# Reshaping a minibinder against a *Nonlabens* cytochrome C Planctomycete-type domain-containing protein

Target sequence: MLISCTSTSPDDLVDNTPITTTIKYATDVFPIVESQCLSCHNDNFSSGNNSYSTYAQFRDATENGNVIDRITRNVGDPLLMPQGGQLPQNSIDIILQWQLDGYLEN

Starting binder: QPSPEENERFYRRLERIILRRLKRKMAAAGPGSAEAKRLARRARIAGRAFRRYERTKKASNADKRILQFVARQLQ

Predicted starting complex, target first:
Amino acid sequence: MLISCTSTSPDDLVDNTPITTTIKYATDVFPIVESQCLSCHNDNFSSGNNSYSTYAQFRDATENGNVIDRITRNVGDPLLMPQGGQLPQNSIDIILQWQLDGYLEN
Amino acid sequence: QPSPEENERFYRRLERIILRRLKRKMAAAGPGSAEAKRLARRARIAGRAFRRYERTKKASNADKRILQFVARQLQ
């Protein structure tokens, strides 16, 4: 992922659209979890017993745990997750909107 | 790390903005609508964050981020 993560494009750094749809776990949140979280947070390997493999697990981690705190920390913060770098702002906003929409599954 | 004074300004500013915007949008949405229910959930989430700050005077990164997001979504 050498080129797609560069910060040289102004459009890549600008929050250009508010989320105007209702966010659902299955269609909107799970792709983020699958691509960004499950390599280290699955039932076969989970740092600190933090598996996020199911809707119920990720909802609980978000509603009652530390997901929002960890994904919104600054780069360089040892508590930032994922450890490889902060999620894109759009992915963070999808998760925040999911919380505001009431953690809808479908 | 923000100072206590910076945190106080942040929370006062966000509280004023969020309450004003929520009141306006709730009035426009009409009672019992799907939008009114969404706004009520946002009000409860924001309210809990403000009460946590008022009770402890401790700022939380997660609370600051959700409050900023609520304010943006209410524009």
């Amino acid at each position: 992922m050498l080129i797609s993560c560069t910060s040289t494009s102004p459009d890549d750094l600008v929050d250009n659209t508010p989320i105007t749809t209702t966010i659902k776990y299955a269609t909107d949140v799970f792709p983020i979890v699958e691509s960004q979280c499950l390599s280290c947070h699955n039932d076969n390997f989970s740092s600190g017993n933090n598996s996020y493999s199911t809707y119920a697990q990720f909802r609980d981690a978000t509603e009652n745990g530390n997901v929002i705190d960890r994904i919104t920390r600054n780069v360089g913060d040892p508590l930032l997750m994922p450890q490889g770098g902060q999620l894109p702002q759009n992915s963070i906003d999808i998760i925040l909107q999911w919380q505001l929409d009431g953690y809808l599954e479908n | 790390q923000p100072s206590p004074e910076e945190n106080e300004r942040f929370y006062r500013r966000l509280e004023r903005i969020i309450l004003r915007r929520l009141k306006r949008k709730m009035a426009a949405a009409g009672p019992g609508s799907a939008e009114a229910k969404r706004l009520a959930r946002r009000a409860r989430i924001a309210g809990r964050a403000f009460r946590r700050y008022e009770r402890t005077k401790k700022a939380s990164n997660a609370d600051k981020r959700i409050l900023q997001f609520v304010a943006r979504q209410l524009q």

All structures and binding effects described here are computed, not measured.

## R42F

Binder R42, on helix 2, forms a salt bridge with target D101. With phenylalanine there, the ranking is essentially unchanged, and the starting design remains the running best. F42 only grazes target Q97, and the binder shifts, losing N61's hydrogen bonds to target D69 and T72. Binder R41 takes over the salt bridge, which may compensate.

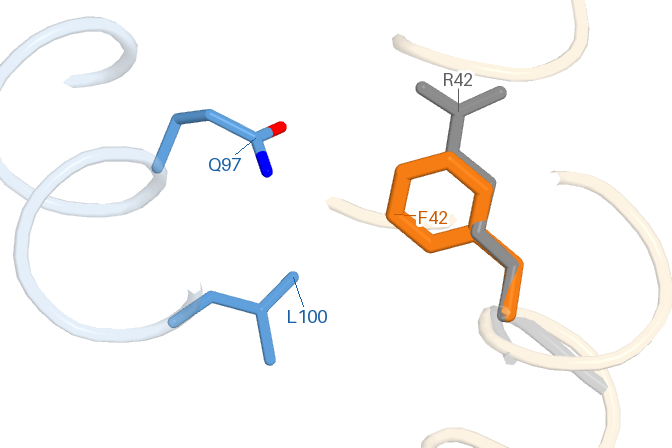
R42F near target Q97 and L100, with the old binder overlaid on the new pose; the old side chain is gray, the new one orange and the target's residues blue. Each close-up shows one of several predicted models, with close polar atoms joined by dashes; the discussion ignores those that don't recur across predictions.

## V70I

On helix 3, binder V70 rests against target L100. Isoleucine is strongly favored by the calculation and enters the running best. The partner is still L100, so the extra methylene probably fills space against that leucine while preserving valine's β-branched shape.

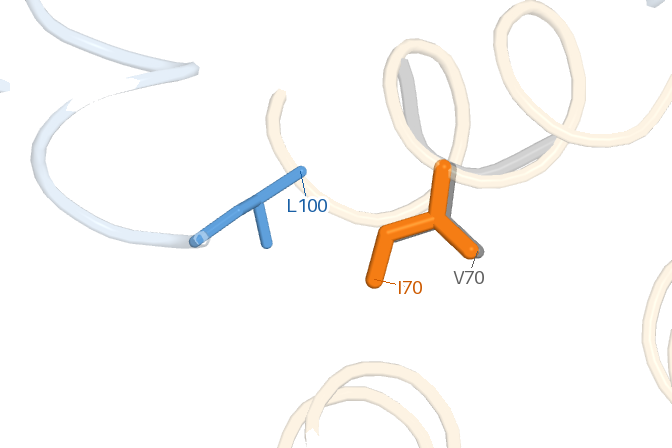
V70I beside target L100, with the old binder overlaid on the new pose.

## R41L

This candidate puts leucine in place of binder R41, which lies against target D101. Predicted affinity decreases. L41 merely brushes target L100, and a shorter, uncharged side chain seems a poor match for this acidic spot.

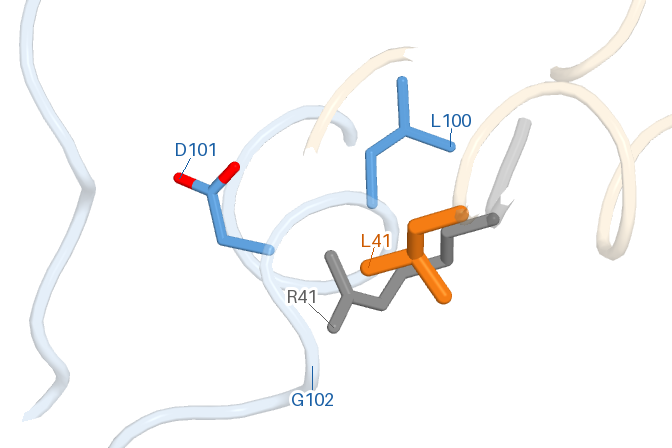
R41L with target L100, D101 and G102.

## F69H

Binder F69, on helix 3, covers target D93, L96, Q97 and L100. With histidine, the modelled interface deteriorates. H69 keeps these partners and adds a hydrogen bond to Q97, while binder N61 trades its bonds to target D69 and the T72 side chain for one to the T72 backbone. The smaller ring may give up more in packing than its hydrogen bond returns.

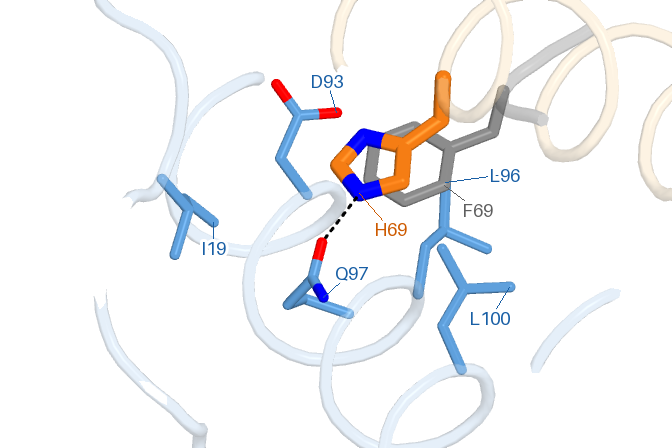
F69H among target I19, D93, L96, Q97 and L100.

## L14F

Binder L14, on helix 1, has no consistent contact with the target. Phenylalanine makes little difference to the ranking and is not kept. It finds no lasting partner either, which probably explains the indifference.

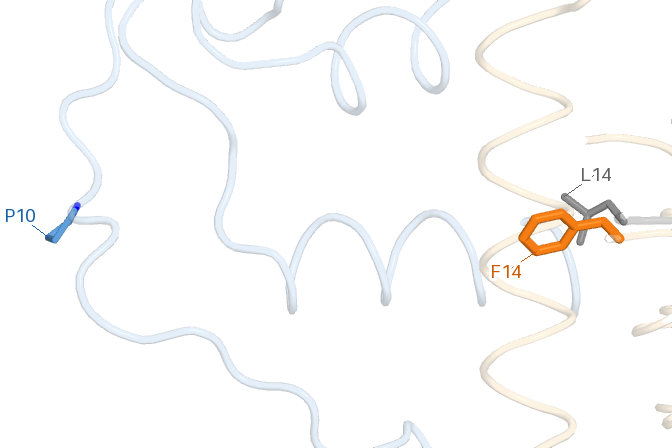
L14F near target P10.

## A62L

The methyl group of binder A62, on helix 3, sits against target I68 and D69. Leucine ranks far lower. The calculation no longer places the binder with confidence, so new contacts cannot be read. Most likely the helix lies too close to the target here to admit a bulky side chain.

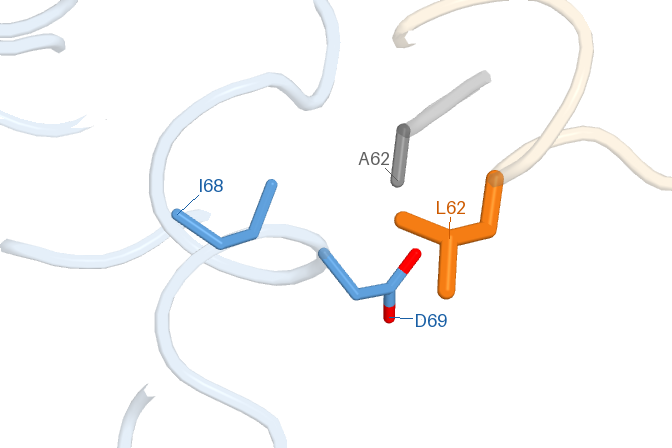
A62L with target I68 and D69.

## I70L

Binder I70, in contact with target L100, becomes its isomer leucine. The replacement is disfavored by the calculation. L70 fails to hold a stable contact with the target, suggesting that where the side chain branches matters as well as its size.

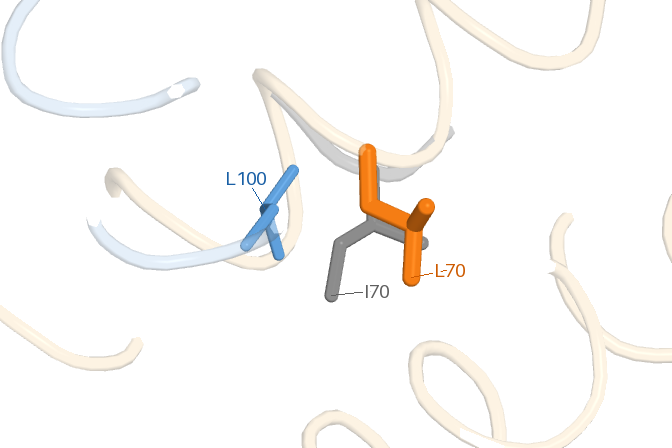
I70L beside target L100.

## N61K

Binder N61, on helix 3, hydrogen-bonds to target T72 and to both the side chain and backbone of D69. With lysine, predicted affinity decreases sharply, and no reliable binding geometry emerges. R42F shed those same bonds at little apparent cost, so the trouble may be fitting a long, charged side chain where a compact amide sat.

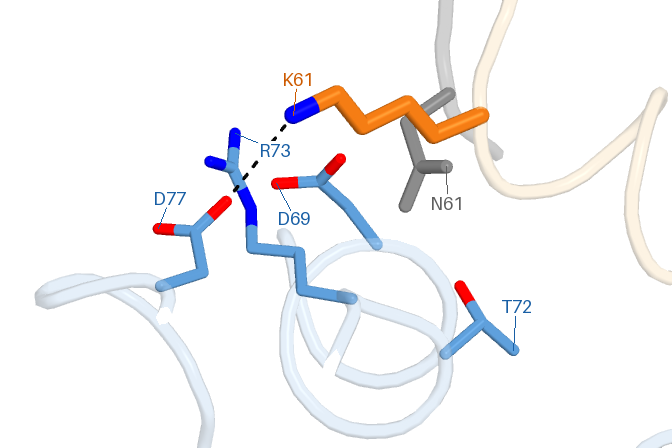
N61K with target D69, T72, R73 and D77.

## R65L

Binder R65 lies along target T72, hydrogen-bonding to its backbone and to N74. The leucine candidate falls far below the running best. Its placement is too uncertain to interpret, but leucine offers neither charge nor hydrogen bonds, and probably suits this polar surface badly.

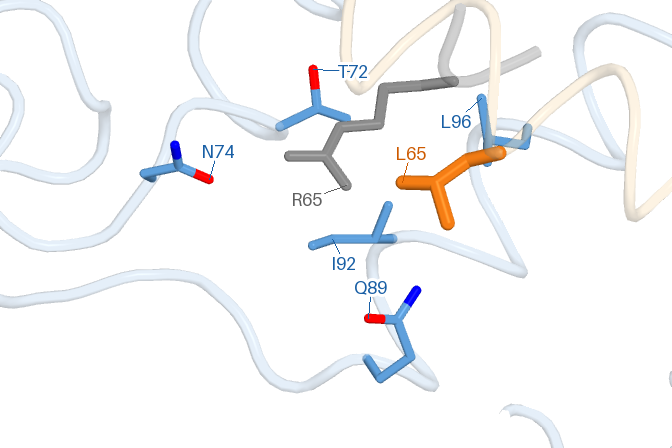
R65L among target T72, N74, Q89, I92 and L96.

## R65K

The same arginine, with its contacts to target T72 and N74, now becomes lysine. The ranking hardly moves, and R65 stays. K65 keeps the packing against T72 without the hydrogen bonds. Set beside leucine, this suggests that length and positive charge count for more than those particular bonds.

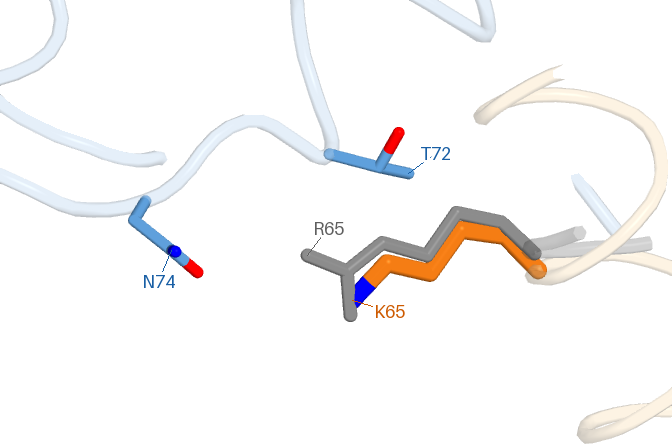
R65K with target T72 and N74.

## R41K

Lysine replaces binder R41, the neighbor of target D101. This candidate ranks lower. The binder repositions, and K41 hydrogen-bonds to the D101 backbone. Since leucine also falls short, charge alone seems insufficient, and arginine's reach or broad guanidinium group may be what fits.

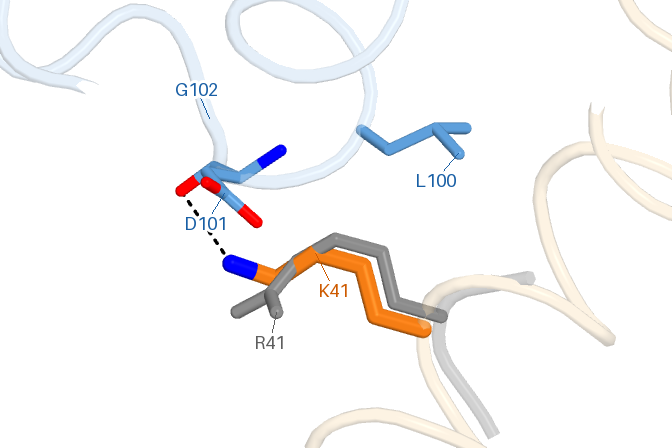
R41K with target L100, D101 and G102.

## F69R

Arginine takes the place of binder F69, across from target D93, L96, Q97 and L100. The modelled interface improves, and F69R joins V70I in the running best. R69 still lies against D93 and L100, and adds a salt bridge to D93 and a hydrogen bond to Q97. The binder shifts so that R41 reaches target G102 and the Q99 backbone, I45 meets Q99, and N61 loses its original hydrogen bonds. Histidine also bonds to Q97 without a net benefit, so the salt bridge is the likelier advantage, perhaps helped by the new orientation.

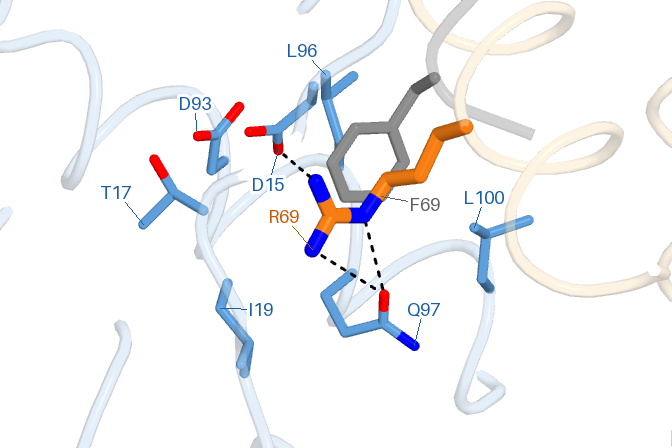
F69R among target D15, T17, I19, D93, L96, Q97 and L100.

## Q73N

Binder Q73, near the end of helix 3, hydrogen-bonds to target Q97. Shortening it to asparagine increases predicted affinity, and the replacement is carried forward. N73 keeps the bond, while binder R69 now also packs against target L96 and Q97. The shorter amide may leave room for the arginine to settle.

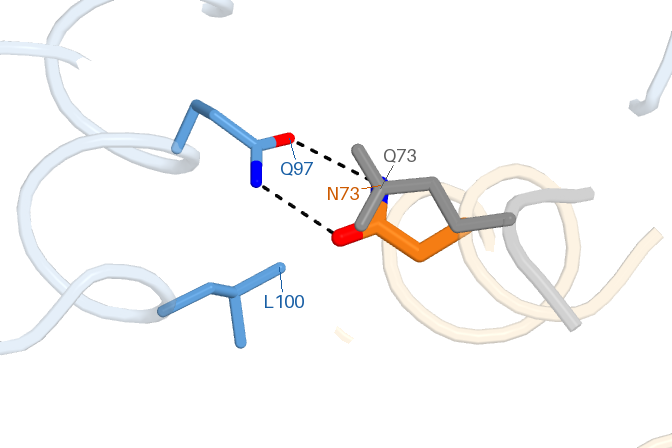
Q73N with target Q97 and L100.

## R65L in the new background

In the running best, binder R65 now hydrogen-bonds to target Q89, lies against I92 and forms a salt bridge with D93. Leucine is again heavily disfavored by the calculation. L65 touches only target T72, and as the binder moves, R41 meets target Y103 and R42 loses a hydrogen bond to the L100 backbone. In both backgrounds, the likely problem is the loss of a long, positive side chain.

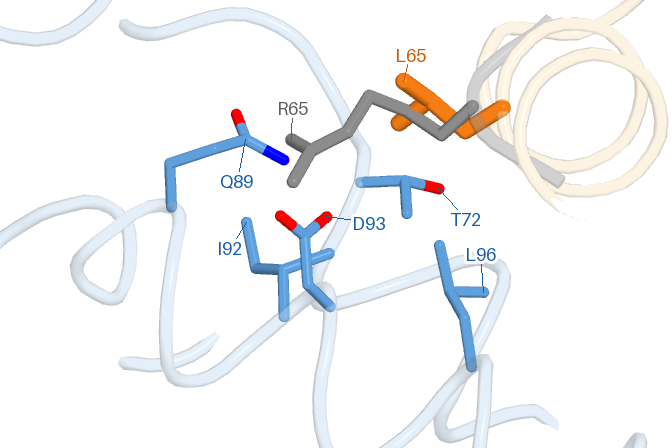
R65L among target T72, Q89, I92, D93 and L96.

## E6Q

Binder E6, on helix 1, has no persistent partner on the target. Neutralizing it to glutamine lowers the ranking. The binder shifts, but Q6 makes no lasting contact either, so the contacts leave this result unexplained.

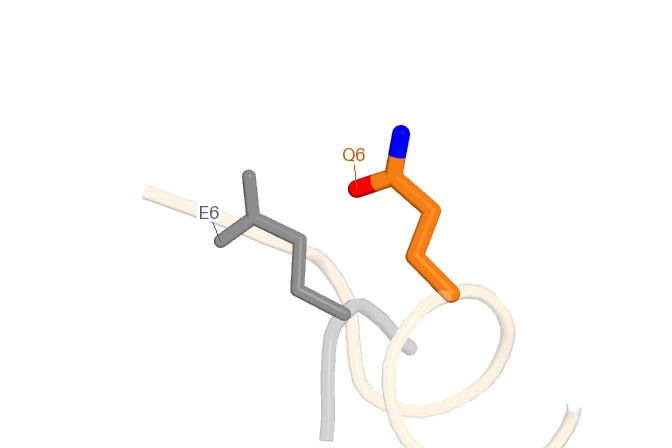
E6Q, with the old binder overlaid on the new pose and no target residue close enough to draw.

## L14M

Binder L14 by now grazes target L13. Methionine leaves predicted affinity about level and is not adopted. M14 has no regular contact with the target, and as with phenylalanine, the position appears to contribute little.

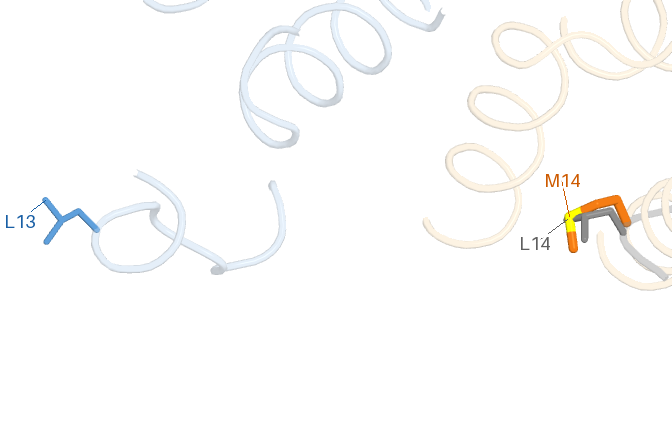
L14M near target L13.

## The final design

The overall best carries F69R+V70I+Q73N. It ranks far higher than the start, and its interface is predicted with confidence.

Final binder: QPSPEENERFYRRLERIILRRLKRKMAAAGPGSAEAKRLARRARIAGRAFRRYERTKKASNADKRILQRIARNLQ

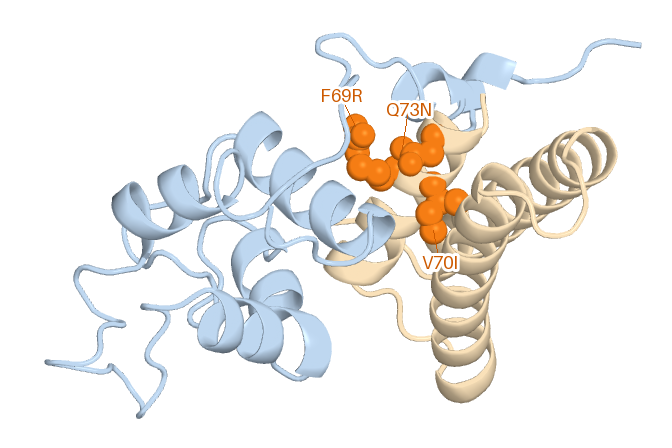
The final complex, with the target pale blue, the binder pale orange and side chains that differ from the start as orange spheres.

## What this target wants

The predictions favor an interface carried by binder helix 3, with a hydrophobic center on target L96 and L100. Binder I66 covers both, while I45 and I70 meet L100. At 70, isoleucine is preferred to valine and leucine.

Around that center, they favor long, positive side chains facing the target's aspartates. Binder R69 pairs with D15 and D93, and R65 with D93. Lysine is tolerated at 65 in the one background tested. On helix 2, arginine is preferred at 41, where it bonds to the backbone of target Q99 and L100, whereas the salt bridge from R42 to D101 appears replaceable in the starting design.

Compact residues are favored elsewhere: binder N61 by target T72 and N74, A62 against I68, and N73 facing Q97. The calculation argues against bulk at 62, lysine at 61, leucine at 65, leucine or lysine at 41, and histidine at 69. On helix 1, the replacements at 14 bring nothing, and E6 is better kept despite having no steady contact.